# Editing a nanobody against a Microgenomates Nudix hydrolase domain protein

The target is a Nudix hydrolase domain-containing protein from the Microgenomates group, and the sequence used here may be just one domain of it.

Target sequence: MLTCYFENGKKTSLRHAVIDVMIIEQNRILLVKRAPHISNGNKWALPGGYVDRGEFINDTAIREAREETGYDIDLGPLFRVNDNPNRRNEDRQNISFIYLAKFVKKVGTMDKESTEIRWFDLDKLPEEEDFAFDHRDNIRLYLQHQKKPFLLPIIGKIDTYGI

The binder is a nanobody (VHH) of 122 residues, numbered sequentially along the chain rather than by an antibody scheme.

Starting nanobody: QVQLQESGGGLVQAGGSLRLSCAASGNIFIIYLSGWYRQAPGKEREFVASIYSSGITNYADSVKGRFTISRDNAKNTVYLQMNSLKPEDTAVYYCAVRVNWFSGPADSYDYWGQGTQVTVSS

The predicted pose of the binder on its target:
């Protein structure tokens, strides 16, 4: 959690704003394998990161995709706001803004925080135990949306989507 | 439901400049991709330039360094600044847009303009 002070000196604690990006091409999704020595190391995750000071969240999505994958993206709609305070395998109070995106072109290489990037068929995803955090849930929700479209973004509890 | 109107074409001497405009009107929430294509008589339509809502641009090799695509989101208008024009740039120029996120790949288009003639004399 982030601890802050108001101008009057009163203390508060804040939840972290993060971006995750679902880069989808046809029936495939791009995942990054986290480095072994970071939180949830050696597991597959959506590209993403913290929103920097002075940054709009759309710009964060594009920047994090470029940094972590080396790819430029066509940023789509906000898919989900994951505000679950009890996320599994997480020691922070993240509020995650999950965007849909499409691949545009390769413009560089992945950064040092990832050991691999890979396209996975949406019907041949890694096992749940091989996913970082709760990131696999976003892909399950996307598959439900393809099957029977519903209003975006998804906010709040997700049990109503059969997950 | 979306109409595109190109303007700014005409006759120009080699080495000259033109600025094309493409105004989009109708039921538009977001234009995800805007592009310019051209077709000379007897030839297939060819890609010229594109710009994504993020500001990412792409250019055909034949126009790099001479043409610049830009847009004005408030006016739903895309521009093509064409400098150092050559006789081989003579064509009908078409603009295109994609407004539907869930249809087609990133480089696809939903709507096309009627075209504007560009003629470059030697």
């Amino acid at each position: 959690m982030l601890t802050c002070y108001f101008e009057n000196g009163k203390k508060t604690s804040l939840r972290h704003a993060v971006i995750d990006v679902m880069i989808i091409e046809q029936n495939r999704i791009l995942l990054v394998k986290r480095a072994p020595h970071i939180s949830n190391g050696n597991k597959w995750a959506l590209p993403g990161g913290y929103v920097d000071r002075g940054e709009f969240i759309n710009d964060t999505a594009i920047r994090e995709a470029r940094e972590e994958t080396g790819y430029d993206i066509d940023l789509g709609p906000l898919f989900r706001v994951n505000d679950n305070p009890n996320r599994r395998n997480e020691d922070r109070q993240n509020i995650s803004f999950i965007y849909l995106a499409k691949f545009v072109k390769k413009v560089g290489t992945m950064d040092k925080e990832s050991t691999e990037i890979r396209w996975f068929d949406l019907d041949k995803l890694p096992e749940e135990e091989d996913f970082a955090f709760d990131h696999r849930d976003n892909i399950r929700l996307y598959l439900q949306h393809q099957k029977k479209p519903f209003l975006l973004p998804i906010i709040g509890k997700i049990d109503t989507y059969g997950i | 439901q979306v109409q595109l109107q190109e303007s700014g074409g005409g006759l120009v001497q080699a080495g000259g400049s033109l600025r094309l405009s493409c105004a989009a009107s109708g039921n538009i929430f977001i234009i995800y991709l805007s592009g310019w294509y051209r077709q000379a008589p007897g030839k297939e339509r060819e890609f010229v330039a594109s710009i994504y809502s993020s500001g990412i641009t792409n250019y055909a090799d034949s126009v790099k360094g001479r043409f610049t695509i830009s847009r004005d989101n408030a006016k739903n208008t895309v521009y093509l600044q064409m400098n150092s024009l050559k006789p081989e740039d003579t064509a009908v120029y078409y603009c295109a847009v994609r407004v539907n996120w869930f249809s087609g790949p990133a480089d696809s288009y939903d709507y096309w303009g009627q075209g504007t003639q560009v003629t470059v004399s030697s």

The site on the target centres on two strand segments, D72 to P77 and L100 to K105, which mix charged and nonpolar side chains. Around them lie the helical residues I62, Y142 and H145 and the loop residue L152.

Every structure and binding outcome here comes from prediction, not from measurement. Each round edits the best design so far, called the incumbent, and is judged against it.

## Round 1: I56H

With I56H, predicted affinity is sharply down. In the incumbent, I56 of CDR2 lies against the target's D72, whereas the variant cannot be placed on the target with confidence. Histidine replaces a branched aliphatic group with a flat, polar ring, which may fit this spot poorly. The starting design remains the incumbent.

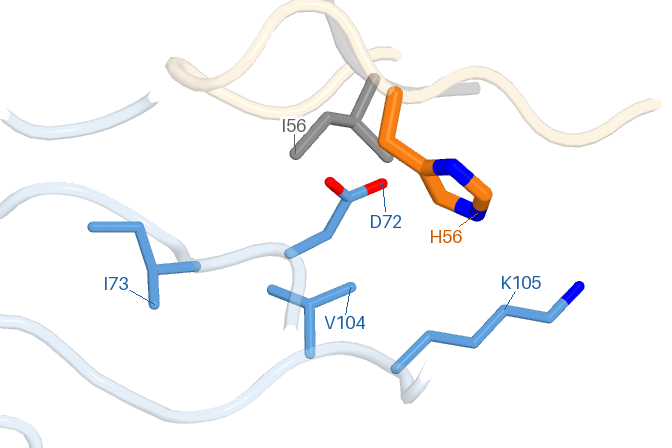
I56H beside target residues D72, I73, V104 and K105, with the old side chain gray, the new one orange and the target's residues blue. Dashes in these pictures mark polar contacts in a single prediction; the description keeps to bonds found in a majority of the models.

## Round 2: S54W

Under S54W, interaction with the target is predicted to be strongly disfavoured. The small S54 of CDR2 only grazes the target's I62 and I73, and with tryptophan there, no reliable complex emerges. An indole ring is probably more than the space can hold, so serine stays.

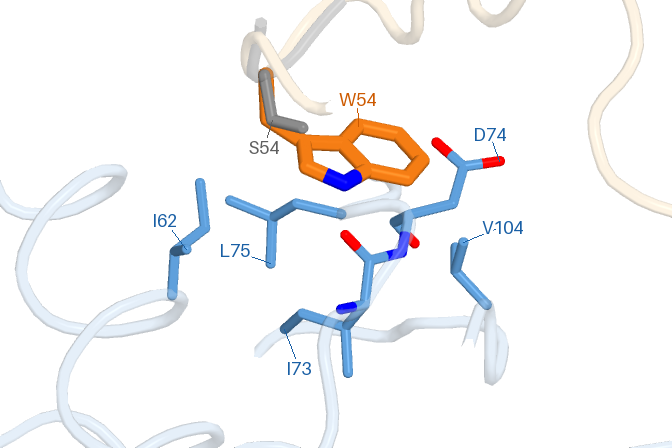
The S54W variant laid onto the earlier design's pose, with target residues I62, I73, D74, L75 and V104.

## Round 3: S54T

For S54T, computed binding improves over the incumbent. Where serine merely brushed the target's I62 and I73, threonine packs against I62 and L75. It keeps the hydroxyl and adds a methyl group, which plausibly fills a small hydrophobic gap without the crowding suspected for tryptophan. S54T is carried forward.

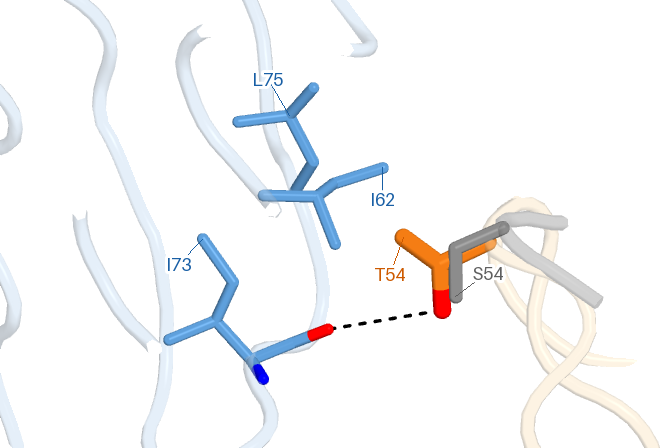
S54T with target residues I62, I73 and L75.

## Round 4: Y52G+R98K

The binder is modified through Y52G+R98K, and its predicted affinity falls steeply. In the incumbent, Y52 of CDR2 rests on the target's D74 and V104, while R98 of CDR3 forms a salt bridge with D74. Glycine retains only a faint touch on D74. Lysine loses the salt bridge but stays near the like charge of the target's K102.

The binder's W101 also loses its packing on D74 and its backbone hydrogen bond to K102. New contacts, from the binder's Y32 to the target's P77 and from S53 to the backbone of the target's L75, evidently do not compensate. The loss cannot be assigned to either edit alone, and neither is kept.

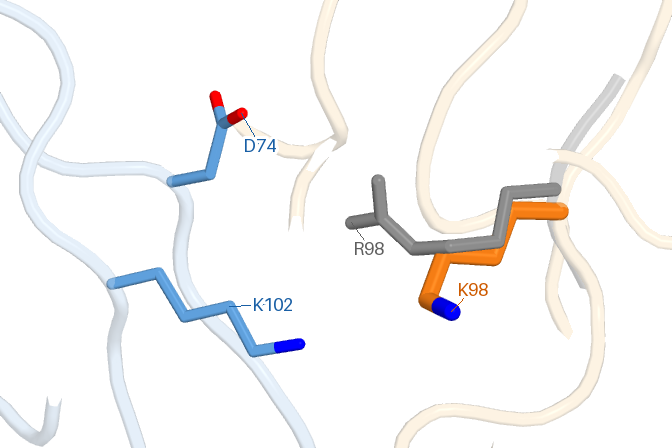
The R98K edit with target residues D74 and K102.

## Round 5: R98Y

If R98Y is introduced, binding is expected to weaken greatly. The salt bridge to the target's D74 disappears, and the nanobody adopts a different pose, with Y98 against the target's P149, F150 and L151. These contacts belong to another arrangement and add nothing to the original interface. The result suggests that the arginine's pairing with D74 helps fix the binder's position, and R98 is retained.

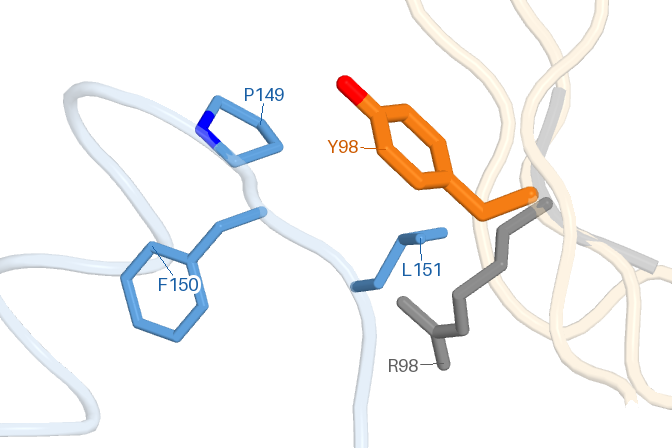
R98Y with target residues P149, F150 and L151, the old binder laid onto the new pose.

## Round 6: W101F

The W101F variant's predicted affinity probably stays level with the incumbent's. W101 of CDR3 spreads across both target strands, covering D74 to P77 and L100 to K102, and makes a backbone hydrogen bond to K102. Phenylalanine gives up D74 and L75 but preserves the rest. Meanwhile, the binder's F102 gains contact with the target's P77 and loses L152. A smaller aromatic ring seems sufficient here, but it brings no advantage, so the incumbent keeps tryptophan.

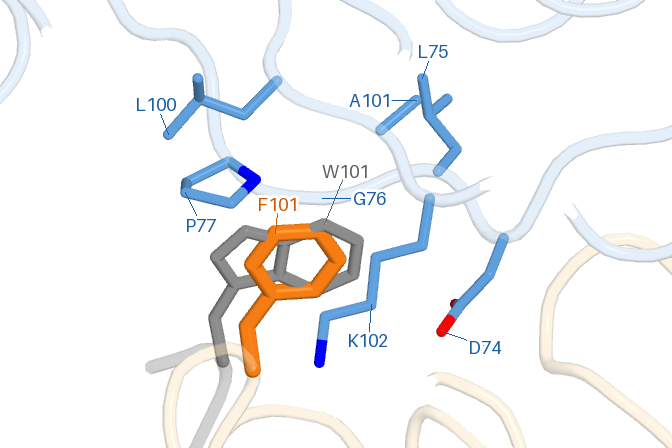
W101F with target residues D74, L75, G76, P77, L100, A101 and K102.

## Round 7: W101F+A106R

With W101F+A106R, computed affinity is far down. The incumbent's W101 spans the strands and its A106, also in CDR3, sits against the target's K102, but the double variant has no dependable placement. Because W101F alone makes little difference, suspicion falls on A106R or on the combination. A long, positive side chain beside a lysine could bring both crowding and repulsion. Both edits are discarded.

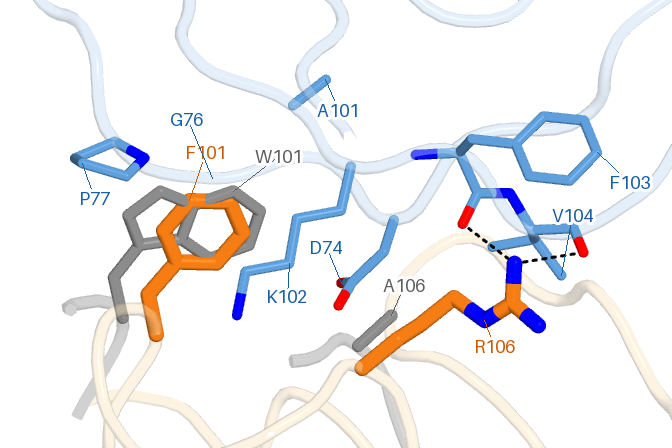
W101F+A106R with target residues D74, G76, P77, A101, K102, F103 and V104.

## Round 8: W101K

Under W101K, the modelled interaction is heavily disfavoured. Tryptophan's broad contact with the two strands gives way to an uncertain docking. Lysine offers no flat face to the target's G76, P77 and L100, and it would bring a positive charge near the target's K102. Together with round 6, this suggests that the position needs an aromatic surface. W101 stays.

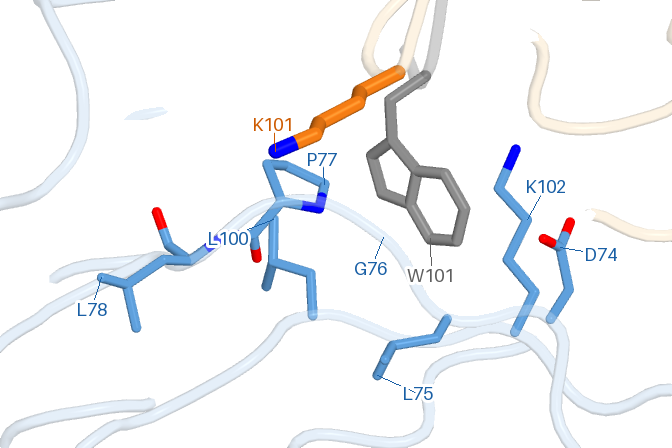
The W101K variant laid onto the earlier design's pose, with target residues D74, L75, G76, P77, L78, L100 and K102.

## Round 9: Y32R

For Y32R, predicted binding deteriorates severely. Y32 of CDR1 lies on the target's G76, and the arginine variant finds no convincing orientation. Glycine has no side chain, so it leaves backbone exposed for a ring to lie against. A flexible, charged arginine may be a poor substitute for that ring, and the edit is dropped.

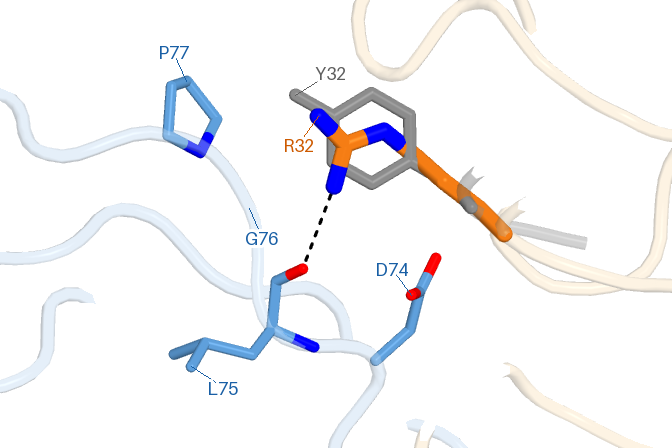
Y32R with target residues D74, L75, G76 and P77.

## Round 10: P105G

The binder is altered through P105G, and its computed affinity rises. Proline and glycine at this CDR3 position both make only glancing contact with the target's K102, so the contacts do not explain the gain. One possibility is that removing proline's backbone constraint lets the loop settle more comfortably. P105G joins S54T in the incumbent.

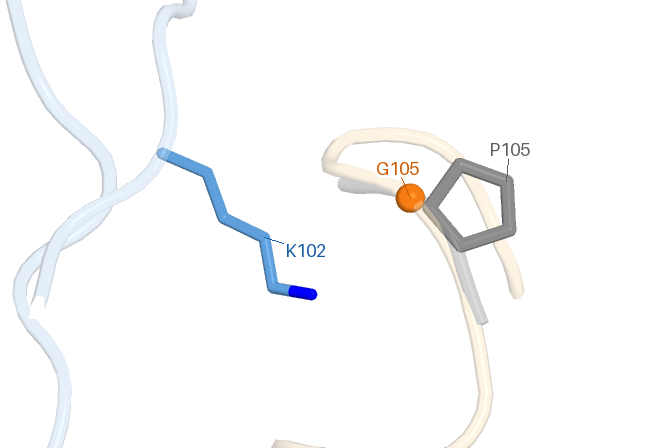
P105G with target residue K102.

## Round 11: F102I

If F102I is introduced, binding is predicted to become much weaker. The binder's F102, in CDR3, nestles against the target's L100, H145 and L152, while the isoleucine variant yields no trustworthy complex. Isoleucine is also hydrophobic, but it is shorter and branches near the backbone, so it may fail to span these residues. F102 is retained.

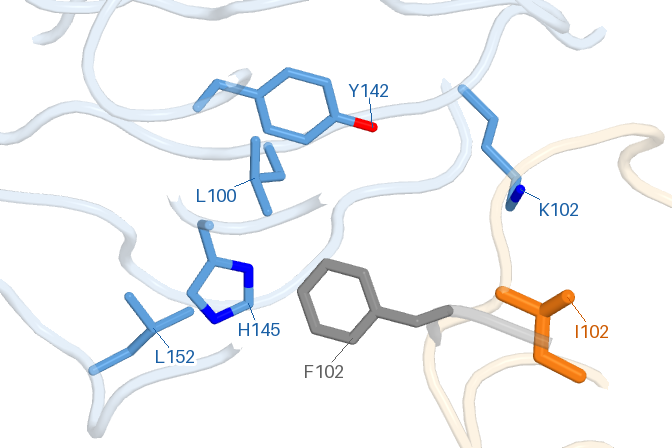
F102I with target residues L100, K102, Y142, H145 and L152.

## Round 12: Y32L

The Y32L variant's predicted affinity probably sinks far below the incumbent's. The binder's tyrosine again leaves the target's G76, and again the docking becomes uncertain. Leucine is uncharged, so charge alone is unlikely to be the problem at this position. Both replacements lack the phenolic ring, which suggests that its shape or its hydroxyl matters. Y32 stays.

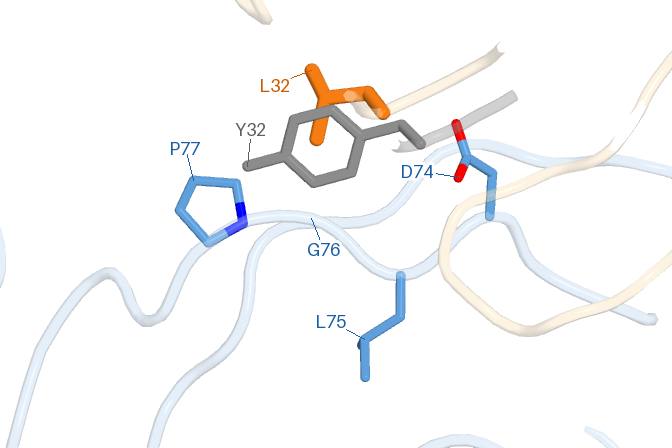
Y32L with target residues D74, L75, G76 and P77.

## Round 13: F29R+I56V

With F29R+I56V, predicted affinity is up. Position 29 of CDR1 has no persistent target contact as either phenylalanine or arginine. V56 rests on the target's D72 as isoleucine did, and the binder's T54 gains a hydrogen bond to the backbone of the target's I73. The smaller valine may let CDR2 sit closer, but neither edit is tested alone, so the credit belongs to the pair. Both are carried forward.

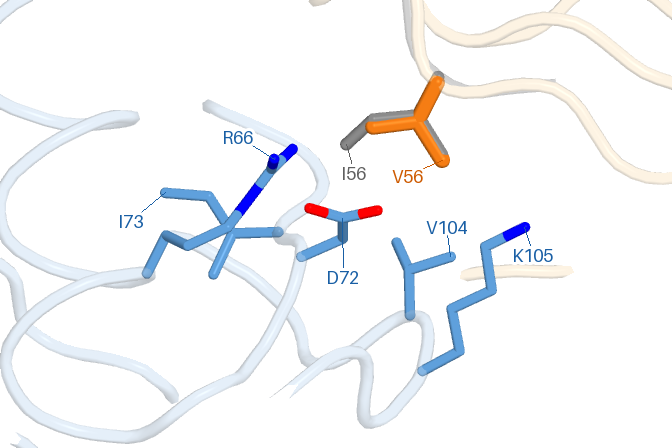
The I56V edit with target residues R66, D72, I73, V104 and K105.

## Round 14: Y52F

Under Y52F, interaction with the target is computed to be disfavoured. Phenylalanine covers the target's D74 and V104 just as tyrosine does. In CDR3, however, the binder's G104 loses its backbone hydrogen bond to the target's K102, and A106 loses its packing on the same lysine. The tyrosine hydroxyl may therefore support the neighbouring loop indirectly. The incumbent keeps Y52.

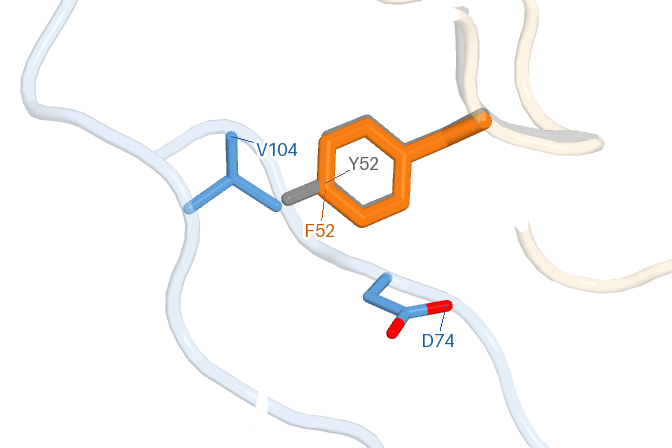
Y52F with target residues D74 and V104.

## Round 15: V56F

For V56F, predicted binding deteriorates greatly. Valine fits against the target's D72, but the phenylalanine variant cannot be docked reliably. Histidine in round 1 and phenylalanine here differ in polarity yet fare similarly, so ring bulk is the likelier cause. V56 stays.

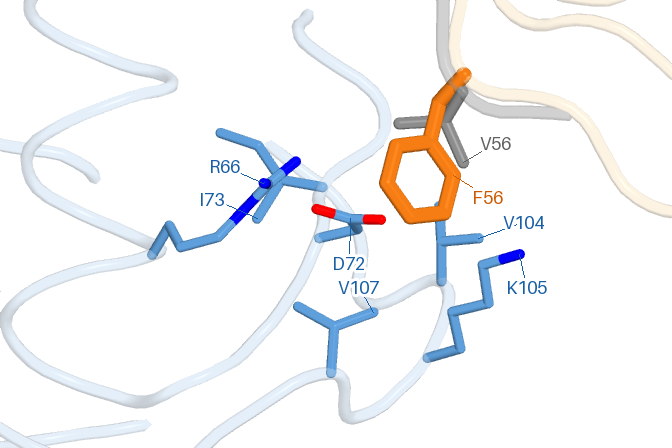
The V56F variant laid onto the earlier design's pose, with target residues R66, D72, I73, V104, K105 and V107.

## The resulting design

The best design is the incumbent from round 13, which carries F29R+S54T+I56V+P105G. Its interface is modelled with confidence, and it is predicted to bind far better than the starting nanobody.

Final nanobody: QVQLQESGGGLVQAGGSLRLSCAASGNIRIIYLSGWYRQAPGKEREFVASIYSTGVTNYADSVKGRFTISRDNAKNTVYLQMNSLKPEDTAVYYCAVRVNWFSGGADSYDYWGQGTQVTVSS

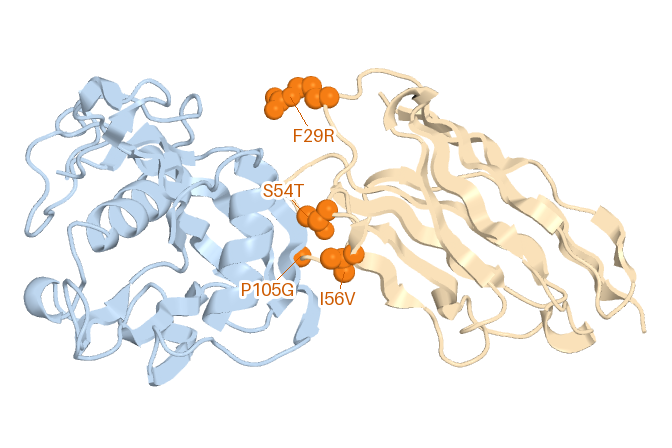
The whole final complex, with the target pale blue, the binder pale orange and the side chains that differ from the start shown as orange spheres.

## What this target wants from a binder

The predictions favour aromatic side chains over the target's strands. Binder position 101 accepts tryptophan or phenylalanine across G76, P77 and L100 to K102, while the binder's F102 reaches L100, H145 and L152. Tyrosine is preferred at position 32, over the target's G76, and at position 52, over D74 and V104.

Polar contacts accompany this packing. The binder's R98 pairs with the target's D74, its W101 and G104 make backbone hydrogen bonds to K102, and its T57 and N58 bond to K105, although these last two positions are never varied.

Elsewhere the models favour compact residues: threonine at binder position 54 against the target's I62 and L75, valine or isoleucine at 56 against D72, and glycine at 105. They argue against rings at 54 or 56, against the non-aromatic replacements tried at 32, 101 and 102, and against giving up R98 or the hydroxyl of Y52. Added positive charge near the target's K102 also appears best avoided.